A protein surface that mixes charged, aromatic and very small side chains poses a chemical problem: a binder has to fit its uneven shape while compensating every polar group it takes away from water. The site considered here, on the TrpR protein YerC/YecD, was such a surface, formed partly by helices and partly by loops.

Target sequence: MSVNQRLVNPLTDTLFDAILSLKTRDECYEFFEDLCTINELRDMSQRLEVARMLENGEKYDQIERKTGASTATISRVKRCLKYGADGYLTVLGRLKEKGENK

Starting minibinder, 91 residues: PSPEERAREILREGMEALQELNEEGAEYAEDLEDPAFAASERGRRAIAYLRDTVELQRELIESLRPYLTEEDYRRQEEGKRKFEEVLRRLQ

Computed backbone of the complex, before any changes:
Amino acid sequence: MSVNQRLVNPLTDTLFDAILSLKTRDECYEFFEDLCTINELRDMSQRLEVARMLENGEKYDQIERKTGASTATISRVKRCLKYGADGYLTVLGRLKEKGENK
Amino acid sequence: PSPEERAREILREGMEALQELNEEGAEYAEDLEDPAFAASERGRRAIAYLRDTVELQRELIESLRPYLTEEDYRRQEEGKRKFEEVLRRLQ
């Protein structure tokens, strides 16, 4: 899927270069603690888990119980999976491959 | 919770959802102003997303109708109609 050119700008490029430079989970925790509020990080983590559960065919009530996400959040993530840039699918596929190799 | 408390929660949650639909839809509608983008695969997905957005707006406005002021109803209908117009031009 090609990048949406409306979103491209030098500041965003720099942010993604910074993210791509991180080598360990500890470095991710350090960077995102500085960059984000606790709630912002929790919300991003929640949305990723919602995406993972939806891709595994889990039902809304199971997702709500495990993640605490509202129905609105789950629906928004589902629409991103269906109509988005395939960013969730790319990352989730890679994470699943790592889990299977354990 | 009381019936009054439940009605306020339904309205709050519904208006929040409508706000998100309007904001996300407006970004896709703006992207679709570019004919090259509209013809691309990302553009086709954006069109499908905007169609889905209009359907969700229709359903949510209808379900919220008993709770909406006339002003809020008109505002939400106008937002939906703007997206409908974008989709009509791209047929």

All structures and effects on binding were computed, and none was measured. Each variant was made from the best design up to that point, called the reference, and compared with it.

## Variant 1: L56E

Relative to the reference, L56E weakened the predicted association with the target. The replacement put a carboxylate in place of a hydrophobic side chain on binder helix 3. Neither design could be placed reliably on the target, so no contact explained the loss. The starting design remained the reference.

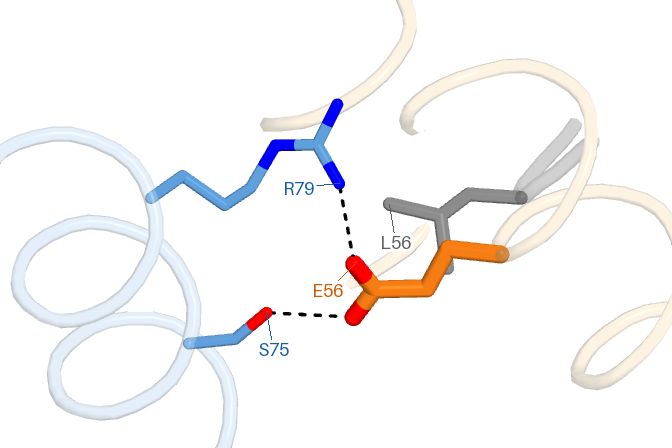
L56E beside target Ser75 and Arg79, with the old side chain in gray, the new one in orange and the target's residues in blue. Only one of the repeated predictions is pictured each time, with dashes for its possible hydrogen bonds; the text counts only contacts that most of the models share.

## Variant 2: E20A

Given E20A, the binder was expected to bind the target worse. Alanine removed a negative charge from helix 1, but the binding arrangement was uncertain both before and after, which left the cause open. The replacement was dropped.

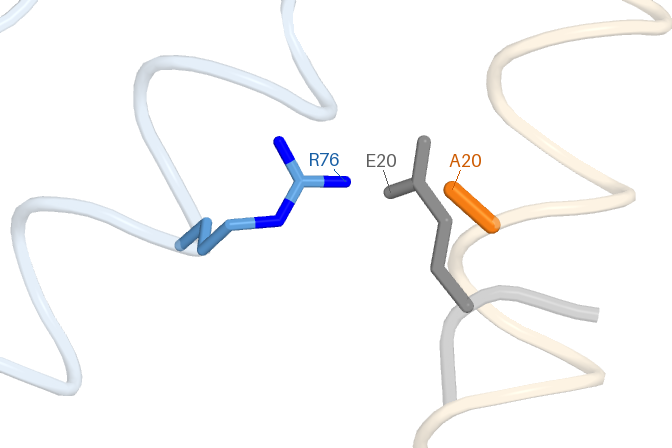
E20A, shown with target Arg76.

## Variant 3: E20R

The computed effect of E20R was negative for binding. This time the charge at binder position 20 was reversed. Again there was no dependable complex from which to read a reason, and the reference stood.

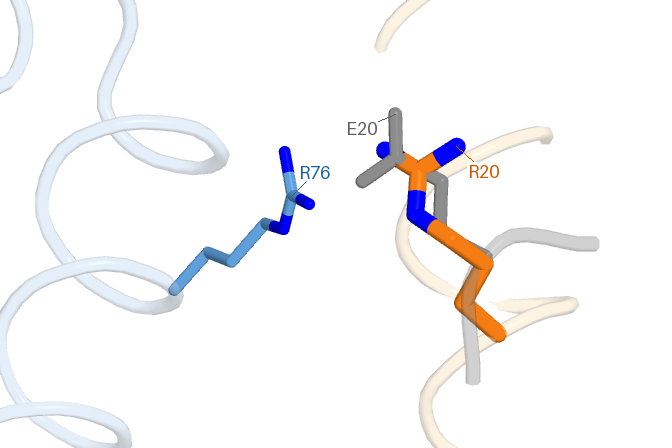
E20R, shown with target Arg76.

## Variant 4: A17H and Y49A

Together, A17H and Y49A greatly strengthened the predicted association, and the binder now took up a well-defined position. Its His17, on helix 1, lay against target Thr71 and Ala72, while its Ala49, on helix 3, met the ring of target Tyr83.

One plausible reading was that histidine filled space alanine could not reach, while removing the binder's tyrosine made room for the target's. Because the replacements came together, neither could be given the credit alone. Both were carried into the new reference.

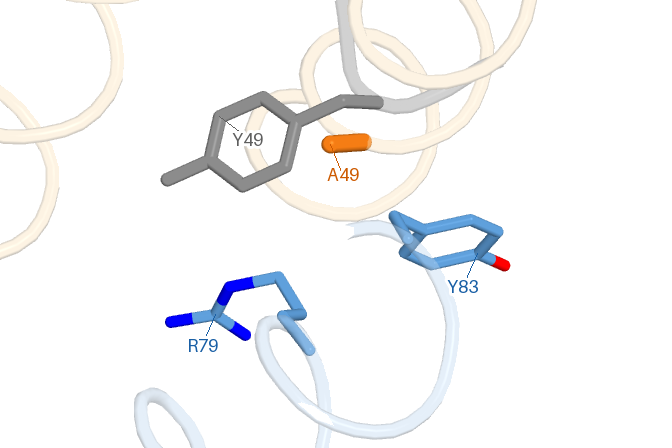
Y49A, shown with target Arg79 and Tyr83.

## Variant 5: L21S

With L21S, the binder was expected to bind far worse. Leu21, on binder helix 1, had only grazed target Arg79, yet the serine variant had no reliable placement. So slight a contact did not explain so large a loss. Leucine may have supported the binder's own helical packing, which a small polar residue would do poorly. Leu21 was retained.

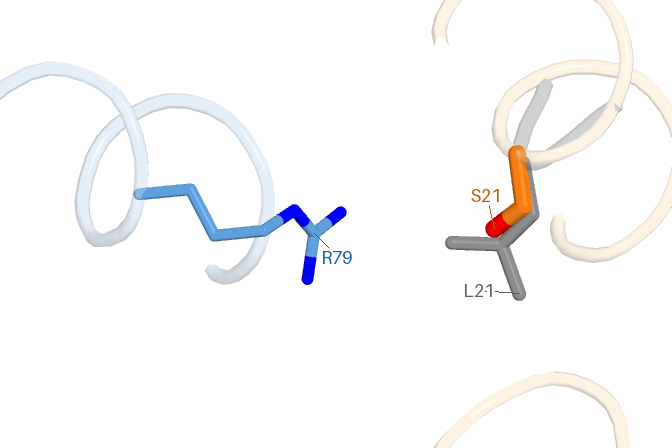
L21S laid onto the reference's pose, with target Arg79.

## Variant 6: R42E and A49K

Computed against the reference, the pair R42E and A49K was strongly negative for binding. On binder helix 3, Arg42 had rested against target Met1 and Ala85 and hydrogen-bonded to the backbone of target Ser2, while Ala49 had touched target Tyr83. The variant lost its defined placement and was discarded.

Glutamate cannot stand in for arginine as a hydrogen-bond donor, and lysine needs much more room than alanine. Either change, or both, could have been responsible.

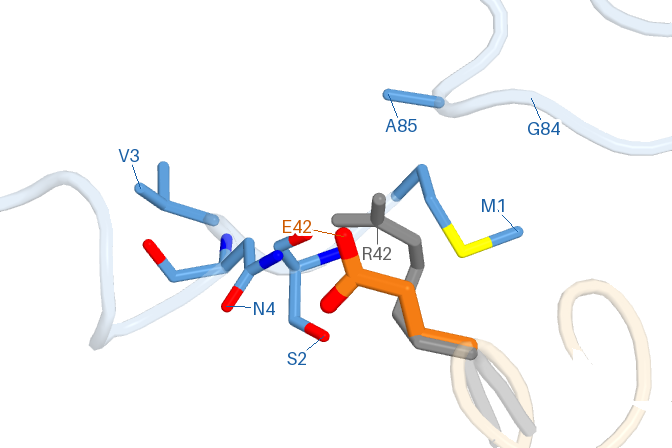
R42E laid onto the reference's pose, with target Met1, Ser2, Val3, Asn4, Gly84 and Ala85.

## Variant 7: R42A

Relative to the reference, R42A greatly weakened the modelled association. Alanine lacked both the reach toward target Met1 and Ala85 and a side-chain donor for the backbone of target Ser2, and no convincing complex emerged. Since the replacement added neither bulk nor an opposite charge, the result suggested that the arginine itself was needed. It stayed.

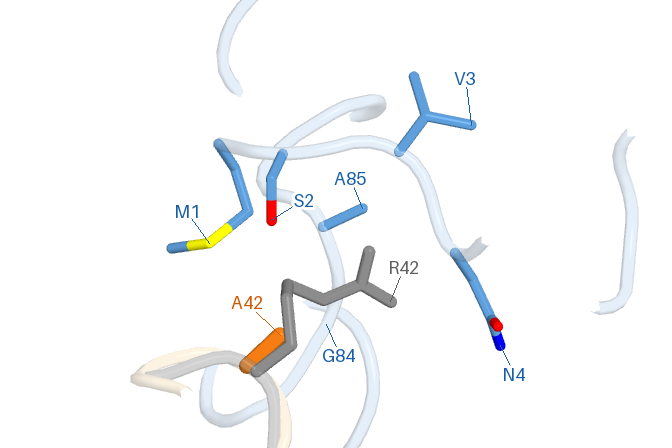
R42A laid onto the reference's pose, with target Met1 through Asn4, Gly84 and Ala85.

## Variant 8: F37R and D52H

Given F37R and D52H, the binder was predicted to bind much worse. Its Phe37, on helix 2, had brushed target Asn4. Its Asp52, on helix 3, had lain against target Arg79 and Tyr83 and formed a salt bridge with that arginine.

The variant could not be positioned with confidence and was set aside. Losing the carboxylate was a reasonable suspect, but the new arginine at binder position 37 might also have been harmful near an already basic surface.

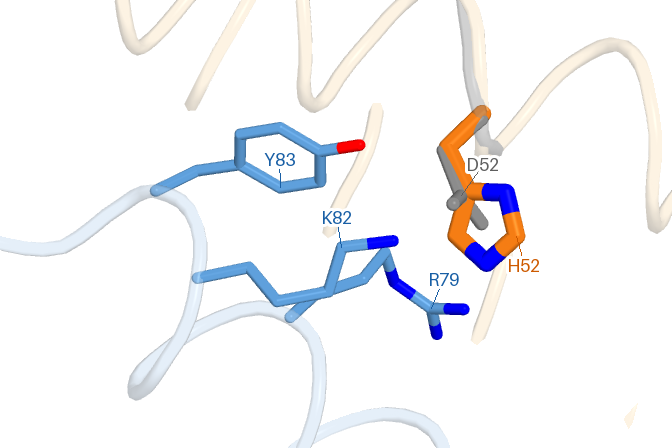
D52H laid onto the reference's pose, with target Arg79, Lys82 and Tyr83.

## Variant 9: D31T

The computed outcome of D31T was negative for binding. Asp31, on binder helix 1, had made a hydrogen bond to target Asn4 and a salt bridge with target Arg6. Threonine still touched Arg6 but made neither polar interaction, which suggested that contact alone was a poor substitute for the carboxylate. Asp31 was kept.

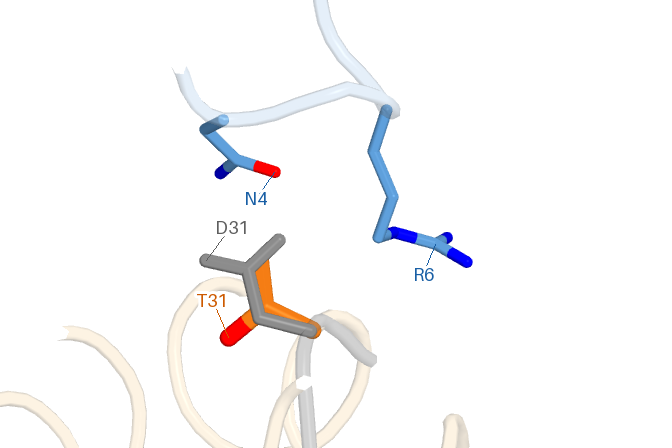
D31T, shown with target Asn4 and Arg6.

## Variant 10: H17I

H17I weakened the predicted association relative to the reference. Isoleucine lay against target Thr71 and Ala72 just as histidine had, but contacts shifted elsewhere. Binder Glu16 and Leu21 settled against target Ala72 and Arg79, respectively, and binder Glu20 took over from Glu27 as a salt-bridge partner of target Arg76. Binder Asp52 lost both its packing and its salt bridge with target Arg79.

The branched side chain may have nudged the interface into a less favorable arrangement. His17 remained.

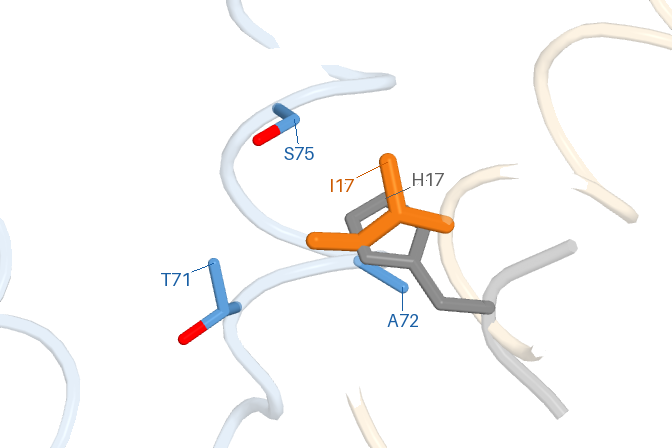
H17I, shown with target Thr71, Ala72 and Ser75.

## Variant 11: L56E

With L56E, the binder was now expected to bind the target better. Its Leu56 had scarcely reached target Ser75 and Arg79, whereas glutamate hydrogen-bonded to the serine and formed a salt bridge with the arginine. Binder Thr53 also gained a hydrogen bond to target Arg79.

A carboxylate suits neighboring hydroxyl and guanidinium donors. The same replacement had been unfavorable in the starting design, perhaps because that binder was not seated well enough to use these partners. This variant became the reference.

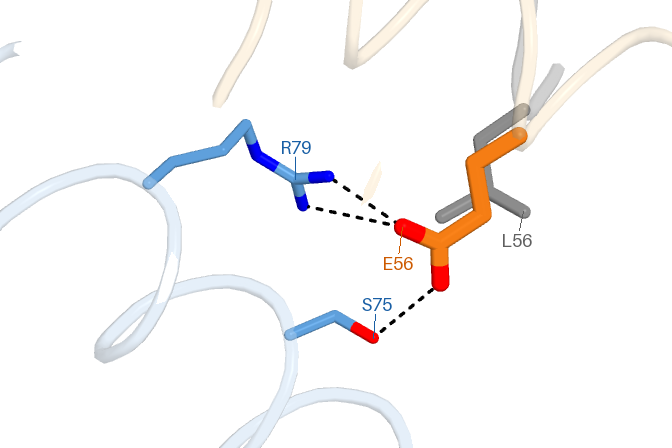
L56E, shown with target Ser75 and Arg79.

## Variant 12: R42E

Computed against the updated reference, R42E was strongly negative for binding. Binder Arg42 had hydrogen-bonded to the backbone of target Ser2 and touched target Ala85; with glutamate, the placement became uncertain. The charge reversal was thus damaging even without A49K. As with alanine, the likely cause was the loss of a long hydrogen-bond donor, and the reference was unchanged.

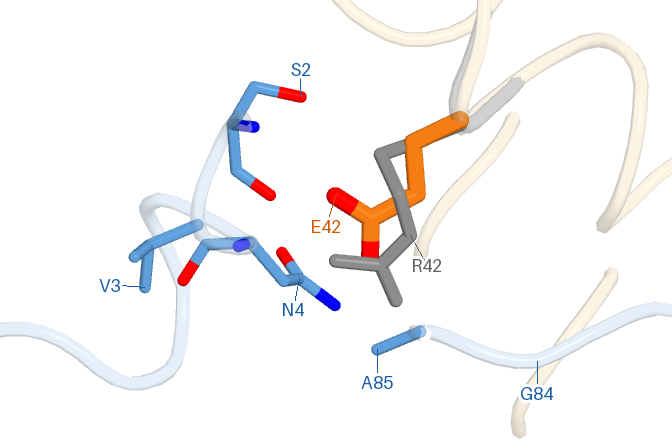
R42E laid onto the reference's pose, with target Ser2, Val3, Asn4, Gly84 and Ala85.

## Variant 13: E20A

Relative to the reference, E20A strengthened the predicted association. Binder Glu20 had pressed against target Ala72 with no salt bridge to the target, and alanine touched the same residue only lightly.

Removing an unpaired charge beside a methyl group may have lowered the cost of shedding water. That benefit would require a seated binder, which could be why it did not appear in the starting design. E20A was carried forward.

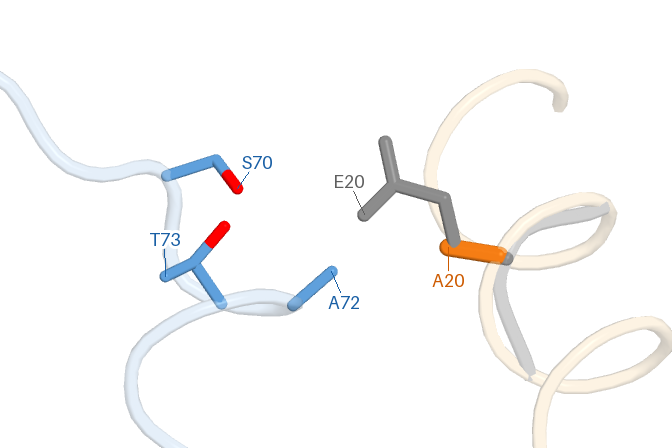
E20A, shown with target Ser70, Ala72 and Thr73.

## Variant 14: A49R

Given A49R, the binder was expected to bind far worse. The methyl group of its Ala49 had fitted against target Tyr83, and arginine left no trustworthy complex. Crowding was the simplest inference, possibly worsened by nearby positive charges on the target. It also fitted the poorer designs bearing tyrosine or lysine here, although those comparisons involved a second replacement. Ala49 was retained.

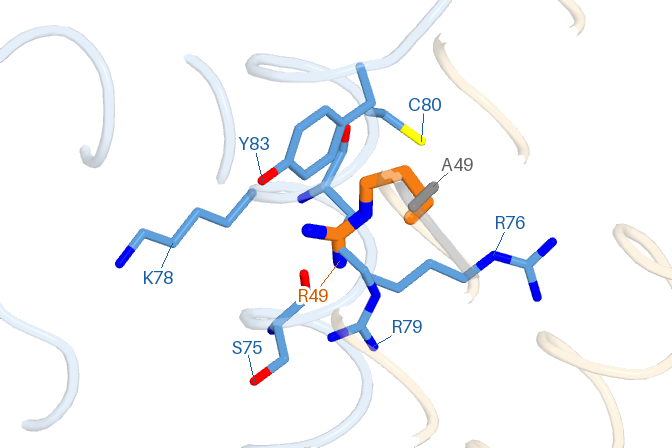
A49R laid onto the reference's pose, with target Ser75, Arg76, Lys78, Arg79, Cys80 and Tyr83.

## Variant 15: L21D

The computed effect of L21D was negative for binding. Where leucine had made only glancing contact with target Arg79, aspartate formed a salt bridge, and binder His17 gained a hydrogen bond to target Thr71.

These added contacts did not explain the decline. Taken with L21S, the result suggested that a hydrophobic, helix-favoring residue at binder position 21 was worth more than another charge pair. Leucine stayed.

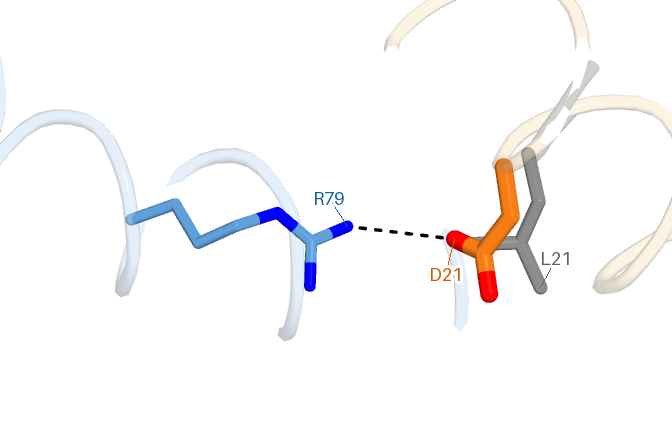
L21D, shown with target Arg79.

## Variant 16: T53Q

T53Q did not appreciably alter the predicted association. Thr53, on binder helix 3, had hydrogen-bonded to target Arg79, while glutamine simply lay against it. The packing may have offset the lost bond, or that bond may have added little. The reference kept threonine.

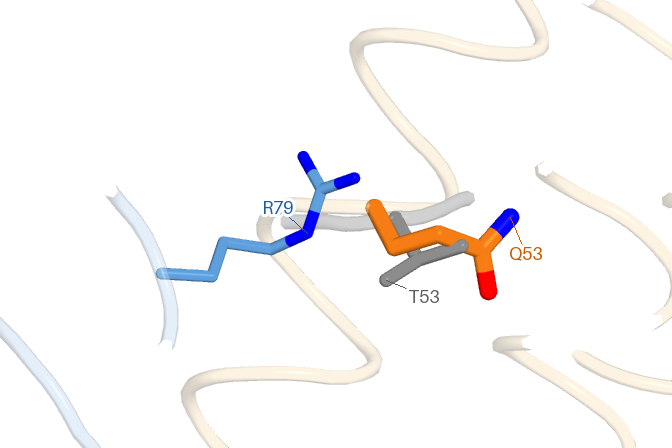
T53Q, shown with target Arg79.

## The resulting design and the target's preferences

The best design overall was variant 13, which carried A17H, E20A, Y49A and L56E. It had a confidently modelled interface and was predicted to bind far better than the start.

Final sequence: PSPEERAREILREGMEHLQALNEEGAEYAEDLEDPAFAASERGRRAIAALRDTVEEQRELIESLRPYLTEEDYRRQEEGKRKFEEVLRRLQ

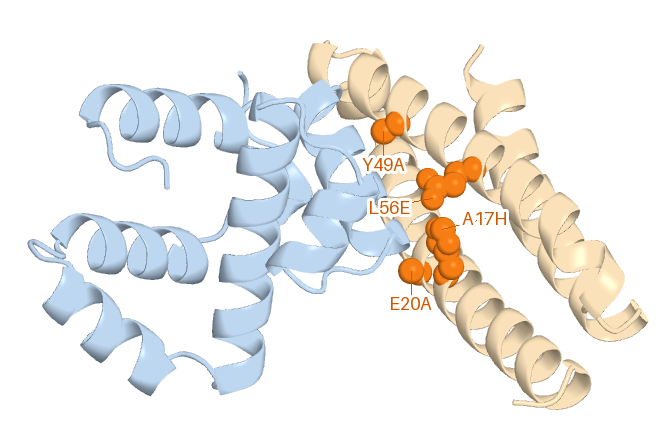
The whole final complex, with the target in pale blue, the binder in pale orange and the side chains that differ from the start as orange spheres.

The predictions favored carboxylates placed to meet the target's arginines. Binder Glu24, Asp52 and Glu56 paired with target Arg79, binder Glu27 with target Arg76, and binder Glu30 and Asp31 with target Arg6. Among these, single replacements supported Asp31 and Glu56, each of which also hydrogen-bonded to a neutral target side chain.

At the target's loops, the models favored long donors. Binder Arg42 reached the backbone of target Ser2, and binder Arg45, which was never varied, engaged the backbone of target Gly84 and the charge of target Asp86. Close packing completed the interface, with binder Ala48 and Ala49 against target Tyr83, binder His17 against target Thr71 and Ala72, and binder Phe37 and Glu41 against target Asn4 and Met1, respectively.

Once the binder was seated, the predictions also preferred alanine at its position 20 and leucine at 21, and accepted threonine or glutamine at 53. They argued against bulk at 49, a small polar residue at 21, isoleucine at 17, and the loss of Arg42 or Asp31. What they favored overall was charge pairing that left the close fit and the binder's hydrophobic support intact.